Reshaping a minibinder against a GAF domain-containing protein

Target, a GAF domain-containing protein from Micrococcales (possibly just one domain of it): MTGPEVHEENVRVELSAAAERMLAGVCGAAIRSLGATLVTVSLWRPEQHDLVRIASNLPAVYRVGGISSGLGADWVRQCVIDQVSFIAEDEAAVTSDAFEHHDVLAALNLGAAINAVIARNGVFYGCLNVLGPAGSFTEAQLIEADALAARLIDTLAGL

Starting minibinder, 71 residues: MEEIILKLLEELIKYVKDEEIKDFLESFKRHLKYLISKKKNSKDPEEREKIEEAIERLIKELLDFLINNFR

Backbone model:
């Protein structure tokens, strides 16, 4: 028997069939309409001060249940506290301390990112995250990502 | 002008029944406020110019959104 590889502990977030369909639908729409290479959805855990990935179009590389911790202070202020979506238009902004897996980003040619905030009434639930080649995203894509993120608010709030 | 757009958004949000559209408009409003504040606090003319351009693009995208949702 090949035993499971020992990894750092992952969080399992239980998702209803409806939640899984909504997440998959929004991720698919983001790939098609934004030209994203990588799409994930992160769930905010306020007590742990971290993000748990609950959806990924590339789960072999960005696994569901993976945790993002040690988030950059500026990113937290903007996205979590002020609840303003974040856009990184080029490689310098994408490789900041706010992003994990810099070597994977380079290997996948991911030089642009949007973190579209999923929030309502002052409560931050998480982000829809889309990444693609440098220059892929401007304000037009940010608006579309925010519209897609709005579709996820009820799903994340119900978790 | 940005303040007029913000007040328009605040009134429109009260009127909108569709929660998804309302959530989008709230997110748009937060982003616009953020850029306006960032412009006011910036001492760098090149930075202010870039922020002004971002505000203009965001307002254009809002207008396109409104047109699509009132046809």
């Amino acid at each position: 028997m090949t035993g499971p590889e020992v990894h750092e502990e992952n969080v399992r977030v239980e998702l209803s069939a409806a939640a899984e369909r909504m997440l998959a639908g929004v991720c698919g729409a983001a790939i098609r309409s934004l030209g994203a290479t990588l799409v994930t959805v992160s769930l905010w855990r306020p007590e742990q001060h971290d993000l748990v990935r609950i959806a990924s179009n590339l789960p072999a590389v960005y696994r569901v249940g993976g945790i993002s911790s040690g988030l950059g202070a500026d990113w937290v202020r903007q996205c979590v506290i002020d609840q303003v979506s974040f856009i990184a238009e080029d490689e310098a902004a994408v490789t900041s301390d706010a992003f994990e897996h810099h070597d994977v980003l380079a290997a996948l040619n991911l030089g642009a990112a949007i973190n579209a905030v999923i929030a309502r009434n002052g409560v931050f639930y998480g982000c829809l995250n889309v990444l693609g080649p440098a220059g892929s995203f401007t304000e037009a894509q940010l608006i579309e990502a925010d519209a897609l993120a709005a579709r996820l608010i009820d799903t994340l709030a119900g978790l | 002008m940005e303040e007029i757009i913000l007040k328009l958004l605040e009134e429109l949000i009260k009127y909108v029944k569709d929660e998804e559209i309302k959530d989008f408009l709230e997110s748009f409003k937060r982003h616009l406020k953020y850029l306006i504040s960032k412009k006011k606090n910036s001492k760098d003319p090149e930075e202010r110019e870039k922020i002004e351009e971002a505000i203009e693009r965001l307002i254009k995208e809002l207008l396109d959104f409104l047109i699509n949702n009132f046809r």

The site combined a helical stretch of the target, from Glu139 to Ile153, with Arg120 on a strand, Gln83 and Val84 in a loop, and the helical residue Gln78. The binder's second helix reached across most of this surface, while its third helix met the target around Glu139, Ala140 and Ile143.

All structures and effects on binding described here came from computation rather than measurement. Each mutant was made from, and compared with, the best design up to that point, called the parent. Replacements were carried forward only when a mutant became the new parent.

1. The mutant p.Glu19Gln/p.Glu20Gln/p.Arg57Val was predicted to be highly damaging. In the parent, Glu19 and Arg57 formed salt bridges with the target's Arg120 and Glu139, and Glu20 lay against its Ala150 and Arg151. The mutant could not be placed reliably. Removing charges at both ends of the interface may have been too much at once.

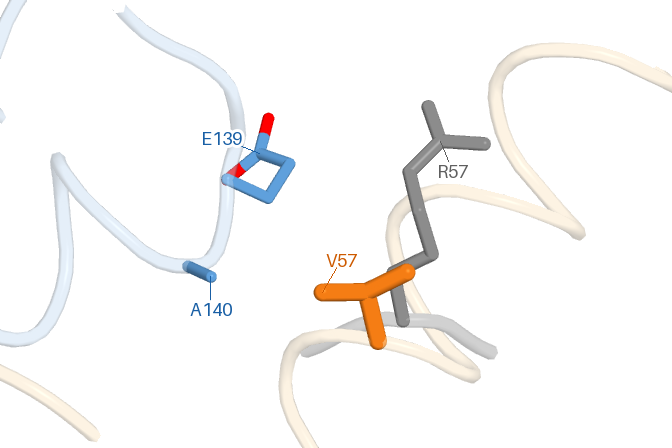
The binder's p.Arg57Val beside target Glu139 and Ala140, with the old side chain gray, the new one orange and target residues blue, as in all close-ups. Only one of the repeated predictions is pictured each time, with dashes for its possible hydrogen bonds; the discussion ignores those that don't recur across predictions.

2. Affinity was expected to fall with p.Phe24Leu/p.Arg57Glu. Leucine kept the phenylalanine's contacts with target Asp146 and Ala147 but no longer reached Ile143. Glu57 still touched the target's Glu139, but an acid now stood where the salt bridge had been. The binder's Ser27 gained a hydrogen bond to Asp146, which apparently did not compensate.

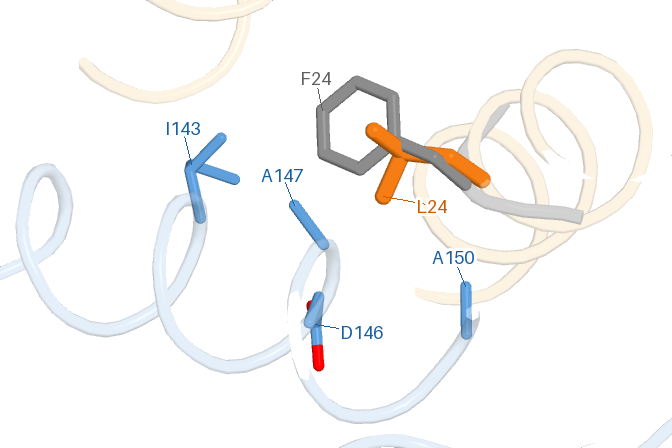
The replacement p.Phe24Leu with target Ile143, Asp146, Ala147 and Ala150.

3. The pair p.Arg30Phe/p.Glu61His was predicted to destabilize the complex severely. The binder's Arg30 had rested on target Gln83 and hydrogen-bonded to its backbone, something a phenylalanine side chain cannot do. Glu61 had covered target Ala140 and Ile143. No dependable binding mode emerged, and either replacement could have been responsible.

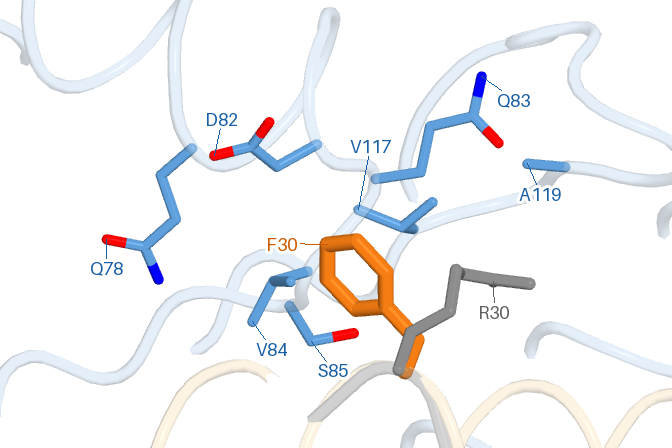
The replacement p.Arg30Phe, overlaid on the parent's pose, near target Asp82, Gln83 and Val84.

4. The mutant p.Glu19Gln/p.Phe24Thr/p.Ser27Ala was expected to enhance affinity and became the parent. Gln19 gave up the salt bridge but stayed against target Arg120. Thr24 touched only the target's Ala147, while Ala27 settled onto Asp146, which serine had merely grazed. Small side chains may let the second helix sit snugly here, and alanine favors helices, but no single replacement could be credited.

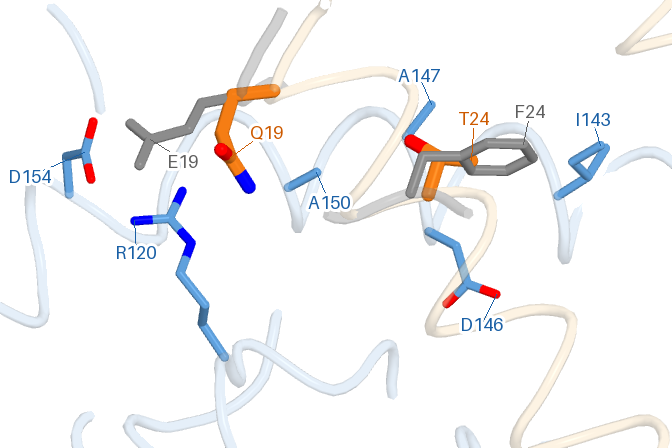
The replacements p.Phe24Thr and p.Glu19Gln with target Arg120, Ile143, Asp146 and Ala147.

5. For p.Arg30Leu/p.Leu58Asp, the prediction was strongly deleterious. Leucine could not supply the hydrogen bond from position 30 to the backbone of target Gln83. Leu58 had leaned on target Glu139, so aspartate would probably have brought two negative charges together. The mutant's position on the target remained uncertain.

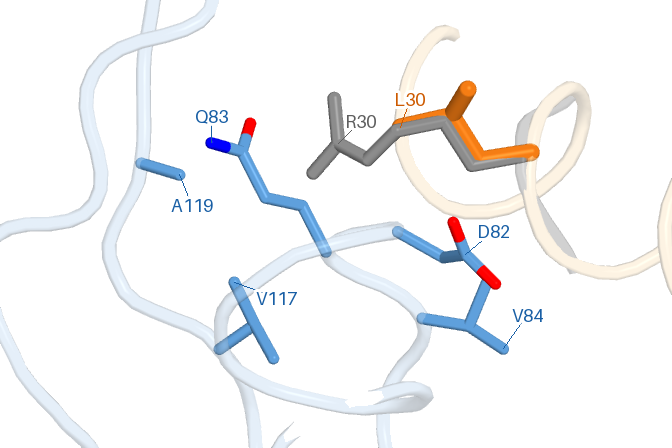
The replacement p.Arg30Leu, overlaid on the parent's pose, near target Gln83 and Val84.

6. Combining p.Met1Ser/p.Glu61Phe was expected to reduce affinity sharply. The binder's Met1 had made no lasting contact, whereas Glu61 had lain against target Glu139 and Ala140. With no reliable complex to inspect, position 61 was the likelier cause, perhaps because a rigid ring fitted poorly where a flexible, polar side chain had been.

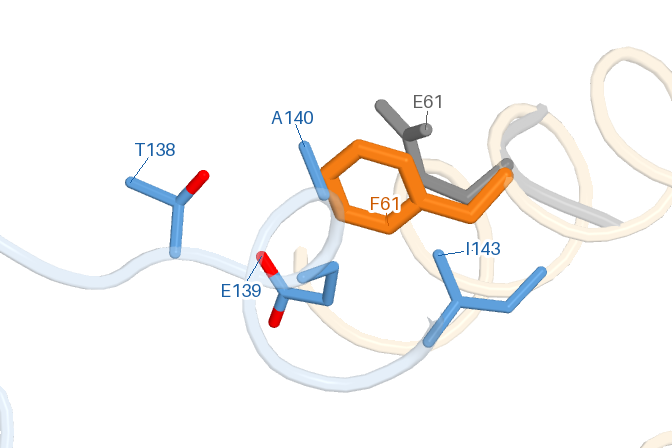
The replacement p.Glu61Phe, overlaid on the parent's pose, near target Glu139, Ala140 and Ile143.

7. The mutant p.Phe28Thr/p.Leu58Ile was predicted to be very damaging. The binder adopted another pose, in which Thr28 had no stable partner and Ile58 met target Leu108 instead of Glu139. Phe28 had covered the target's Ile143, and losing that hydrophobic contact plausibly loosened the original arrangement, although isoleucine's branching near the backbone may also have mattered.

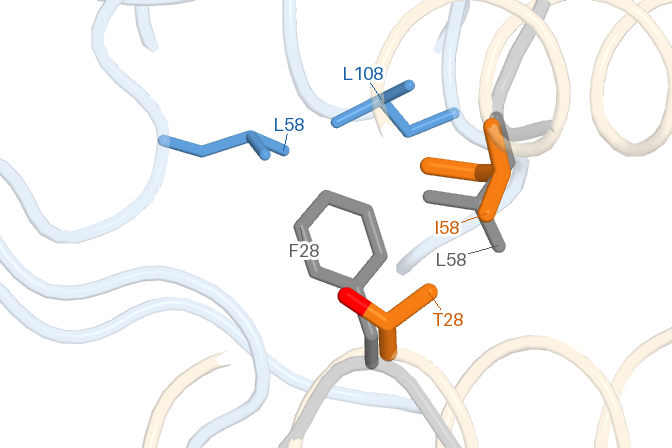
The replacements p.Leu58Ile and p.Phe28Thr, with the parent overlaid on the mutant, and the target's own Leu58 and Leu108.

8. A large loss of affinity was expected from p.Arg30Pro/p.Glu61Ser. Proline removed the side chain that bonded to target Gln83 and probably disturbed the second helix too. Serine offered less reach than glutamate toward target Glu139 and Ala140. The modelling gave no trustworthy placement.

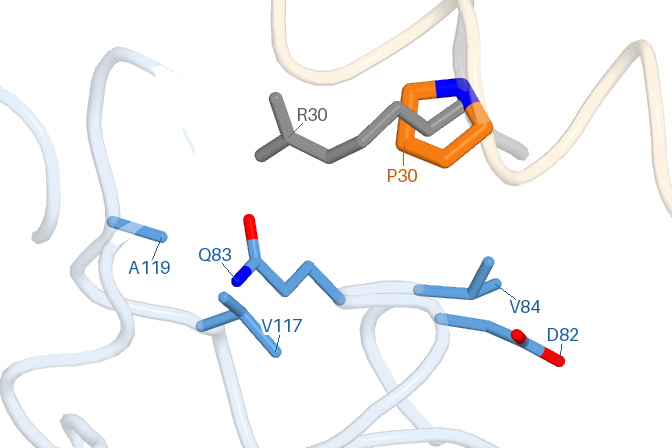
The replacement p.Arg30Pro, overlaid on the parent's pose, near target Gln83 and Val84.

9. The triple mutant p.Asp23Trp/p.Ala27Asn/p.Arg30Leu was predicted to destabilize the complex greatly. Asp23 had paired with target Arg120 and touched Ile153, Ala27 had sat on Asp146, and Arg30 had held Gln83. No convincing pose was found, perhaps because two polar anchors disappeared while positions 23 and 27 grew bulkier.

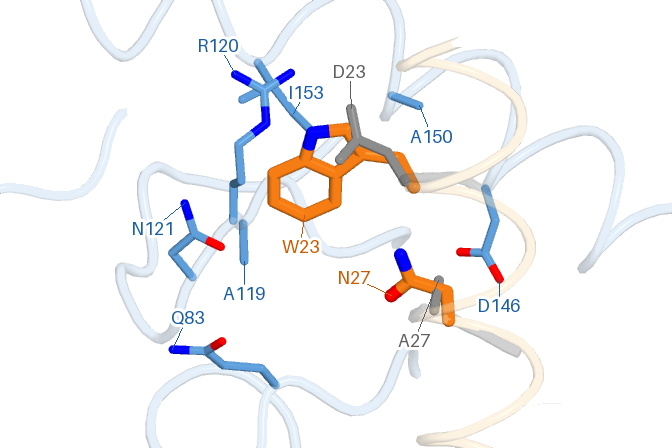
The replacements p.Asp23Trp and p.Ala27Asn, overlaid on the parent's pose, near target Arg120, Asp146 and Ile153.

10. The replacements p.Tyr34Phe/p.Arg57Ala were predicted to be deleterious. Tyr34 had rested on target Gln78 and Val84, and Arg57 had paired with Glu139. The binder relocated, leaving Phe34 on the target's Pro133 and Ala57 only brushing Ala107 and Leu108. The lost hydroxyl, the lost charge or both may have helped to fix its orientation.

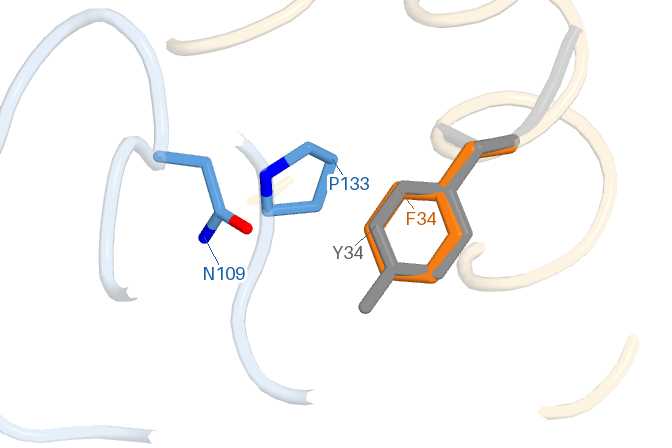
The replacement p.Tyr34Phe, with the parent overlaid on the mutant, near target Asn109 and Pro133.

11. The mutant p.Phe65Tyr/p.Arg71Lys was predicted to be beneficial, and both replacements were carried forward. Tyr65 lay on target Ile143 as phenylalanine had, and the binder's last residue made no steady contact in either form. The contacts therefore did not explain the gain.

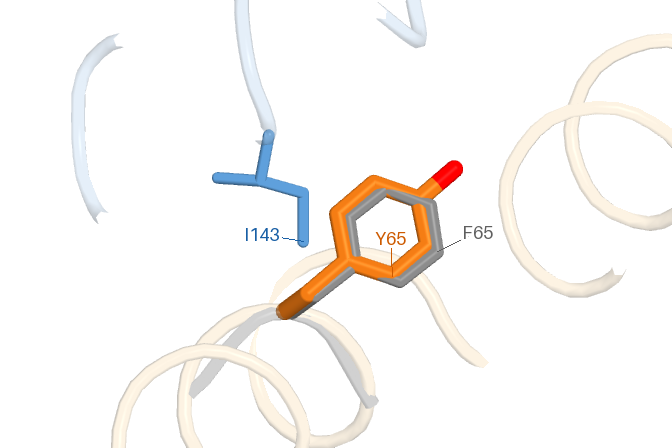
The replacement p.Phe65Tyr beside target Ile143.

12. With p.Ala54Arg/p.Leu62Ile, the complex was predicted to be stabilized, making this mutant the parent. Ala54 had hardly reached target Glu139, but arginine formed a salt bridge with it, alongside the one from Arg57. Ile62 came lightly against target Ile143, and the binder's Phe28 and Leu58 gained contacts with Asp146 and Ile143, respectively. The added charge pair was a plausible cause, though tighter packing may have shared the credit.

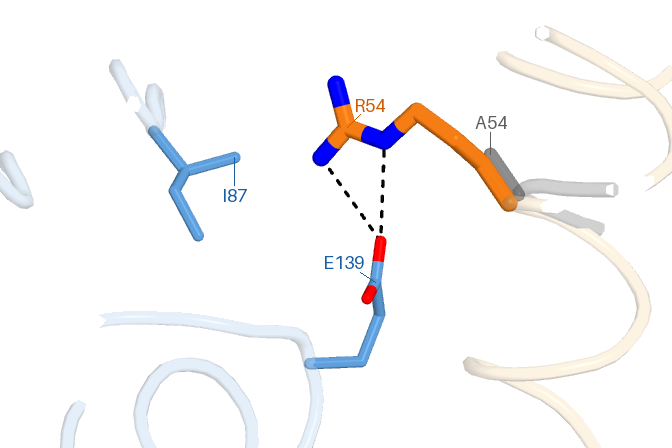
The replacement p.Ala54Arg with target Ile87 and Glu139.

13. The mutant p.Gln19Arg/p.Thr24Val/p.Arg54Tyr was expected to reduce affinity. Arg19 put a positive charge close to target Arg120, and Tyr54 touched Glu139 without the salt bridge. Val24 kept threonine's contact with target Ala147, but the binder's Ala27 and Phe28 left Asp146, and Leu58 left Ile143. A poorer match of charges probably contributed.

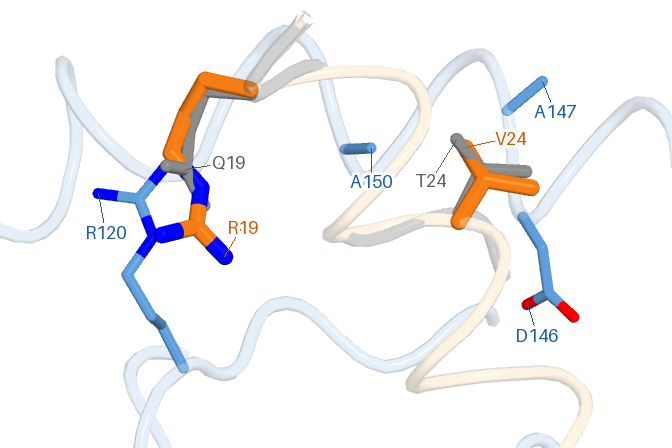
The replacements p.Thr24Val and p.Gln19Arg with target Arg120, Asp146 and Ala147.

14. The pair p.Ala27Lys/p.Tyr34Trp was predicted to be severely damaging. Yet Lys27 formed a salt bridge with target Asp146 and hydrogen bonds to Ser85 and the Val117 backbone. Trp34 stayed on target Gln78 and Val84, trading tyrosine's hydrogen bond to Gln78 for one to Asp82. The binder's Arg57 also gained a salt bridge with target Glu89, while Phe28 lost Asp146. These contacts did not account for so large a penalty, though accommodating two bigger side chains may have been costly.

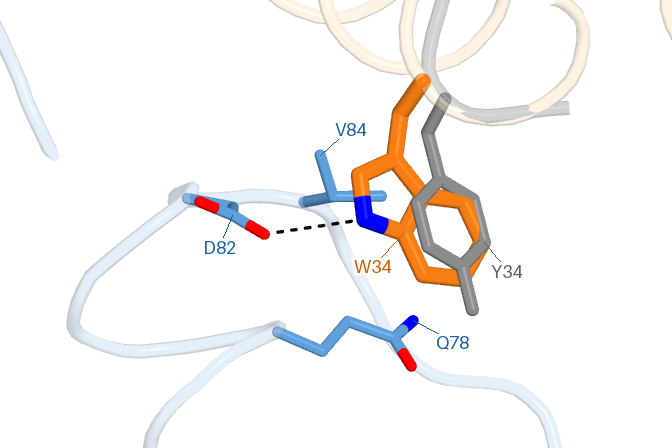
The replacement p.Tyr34Trp with target Gln78, Asp82 and Val84.

15. Affinity was expected to drop steeply with p.Asp23Tyr/p.Glu61Asp. Tyr23 abandoned target Arg120 and Ile153 for Ala147, Ala150 and Arg151, and the shorter Asp61 lost its hold on Glu139, Ala140 and Ile143. The binder slid, bringing its His31 onto target Ile143 and Asp146 but detaching Gln19, Thr24 and Phe28 from Arg120, Ala147 and Asp146, respectively. The Asp23 salt bridge may have kept the helix in register.

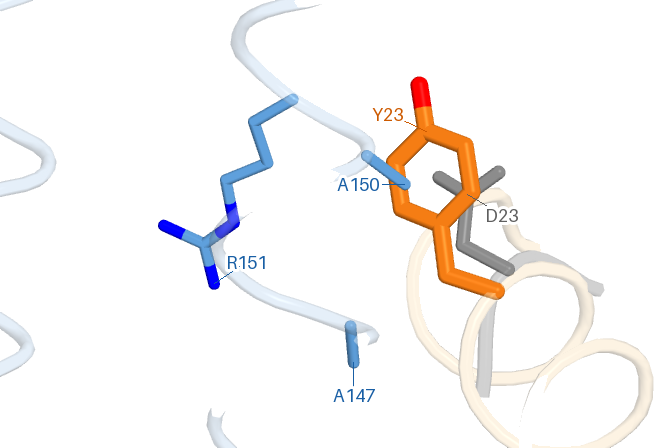
The replacement p.Asp23Tyr, with the parent overlaid on the mutant, near target Ala147, Ala150 and Arg151.

16. The mutant p.Gln19Lys/p.Tyr34Asp was predicted to be strongly deleterious. Lys19 lost glutamine's contact with target Arg120, as might be expected of like charges. Asp34 still touched target Val84 but neither lay against Gln78 nor hydrogen-bonded to it, presumably being too short.

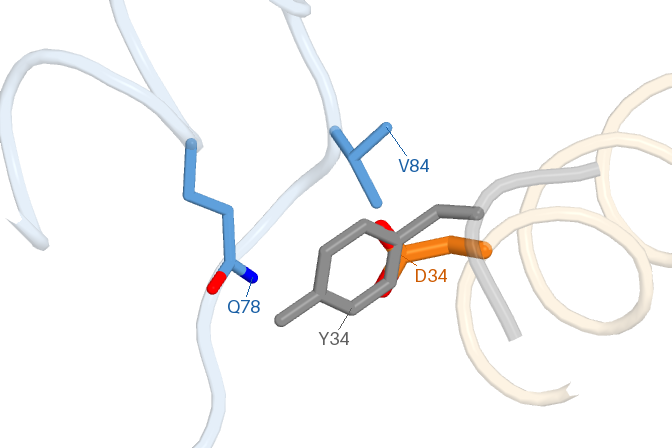
The replacement p.Tyr34Asp with target Gln78 and Val84.

17. Marked destabilization of the complex was predicted for p.Phe28Asn/p.Tyr34Glu/p.Glu61Asp. Asn28 only skimmed target Ile143 and Asp146, where the ring had rested. Glu34 kept target Val84, lost Gln78 and came close to the similarly charged Asp82. This time Asp61 stayed on target Ala140 and Ile143 and hydrogen-bonded to the Ala140 backbone, so the two missing rings were the likelier causes.

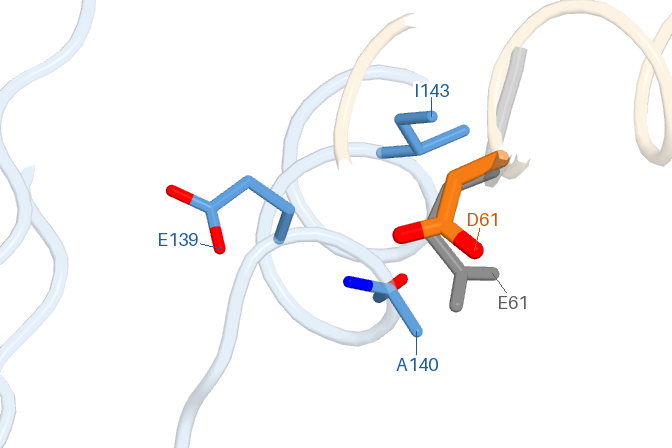
The replacement p.Glu61Asp with target Glu139, Ala140 and Ile143.

18. The mutant p.Gln19Tyr/p.Tyr34Asn/p.Arg57Lys was expected to reduce affinity greatly. Tyr19 made only glancing contact with target Arg120, and Asn34 retained Val84 but lost Gln78. Lys57 touched target Glu139 without a salt bridge, and the binder's Leu58 drew away from that residue. Positive charge alone did not seem to reproduce arginine's pairing.

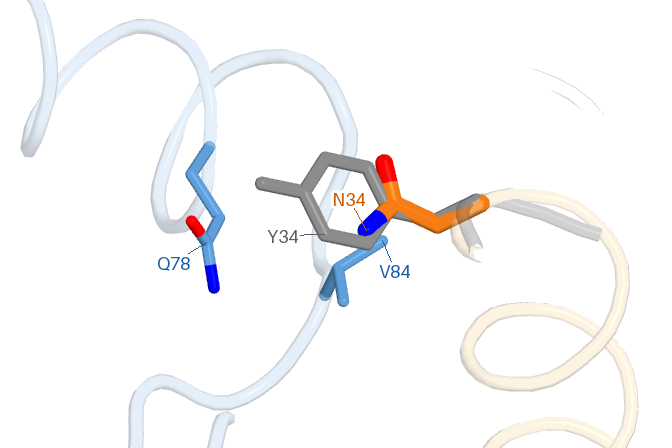
The replacement p.Tyr34Asn with target Gln78 and Val84.

19. The combination p.Arg30Ile/p.Leu58Ile was predicted to be highly damaging. The binder took a different pose, with Ile30 on target Ile81 instead of bonded to Gln83, and Ile58 away from Glu139 and Ile143. This fitted a positioning role for Arg30, although the other mutant containing Ile58 had also moved.

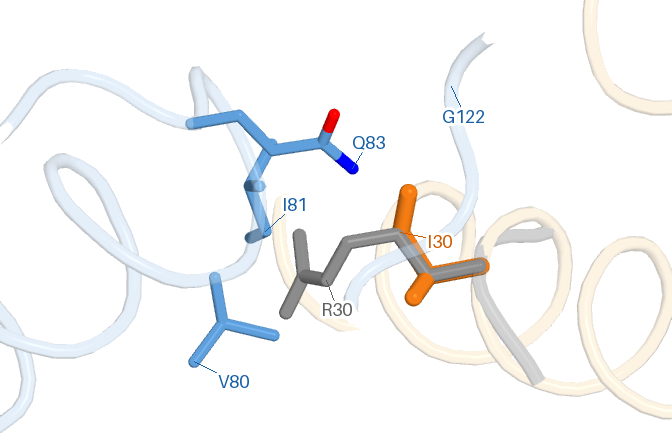
The replacement p.Arg30Ile, with the parent overlaid on the mutant, near target Ile81 and Gln83.

The best design was mutant 12, which carried p.Glu19Gln/p.Phe24Thr/p.Ser27Ala/p.Ala54Arg/p.Leu62Ile/p.Phe65Tyr/p.Arg71Lys. It had a confidently modelled interface and was expected to bind far better than the starting design.

Its sequence: MEEIILKLLEELIKYVKDQEIKDTLEAFKRHLKYLISKKKNSKDPEEREKIEERIERLIKEILDYLINNFK

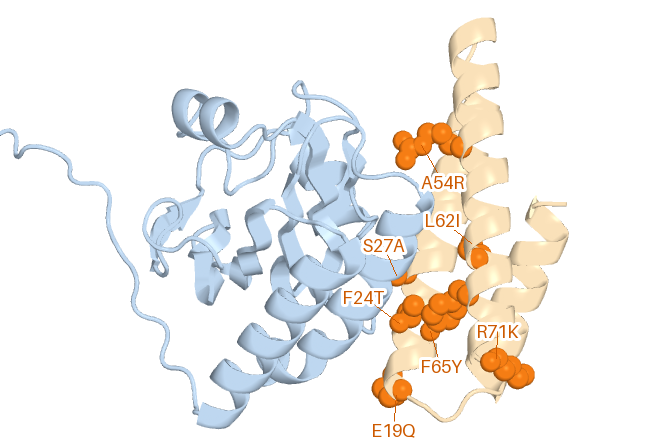
The whole final complex, with the target pale blue, the binder pale orange and the side chains that differ from the start as orange spheres.

So what did this target want? The predictions favored a hydrophobic center held between polar anchors, although replacements always came in groups and individual roles remained inferences. The binder's Phe28, Leu58 and Tyr65 covered target Ile143, joined by the long, flexible Glu61. Small residues, Thr24 and Ala27, faced target Ala147 and Asp146.

Around that center, the predictions favored Asp23 opposite target Arg120, with neutral Gln19 nearby, and arginines at binder positions 54 and 57 opposite Glu139. At the target's loop, they favored Arg30 bonded to the Gln83 backbone, and Tyr34 lying on Val84 and bonded to Gln78. Every mutant that replaced Arg30, Tyr34, Arg57 or Glu61 fared worse than its parent.

The features to avoid, by the same predictions, were positive charge at position 19, aromatic rings at 23, larger side chains at 27, small polar residues at 28, and acids at 34, 57 or 58. Extra hydrogen bonds and salt bridges did not by themselves guarantee a better predicted complex.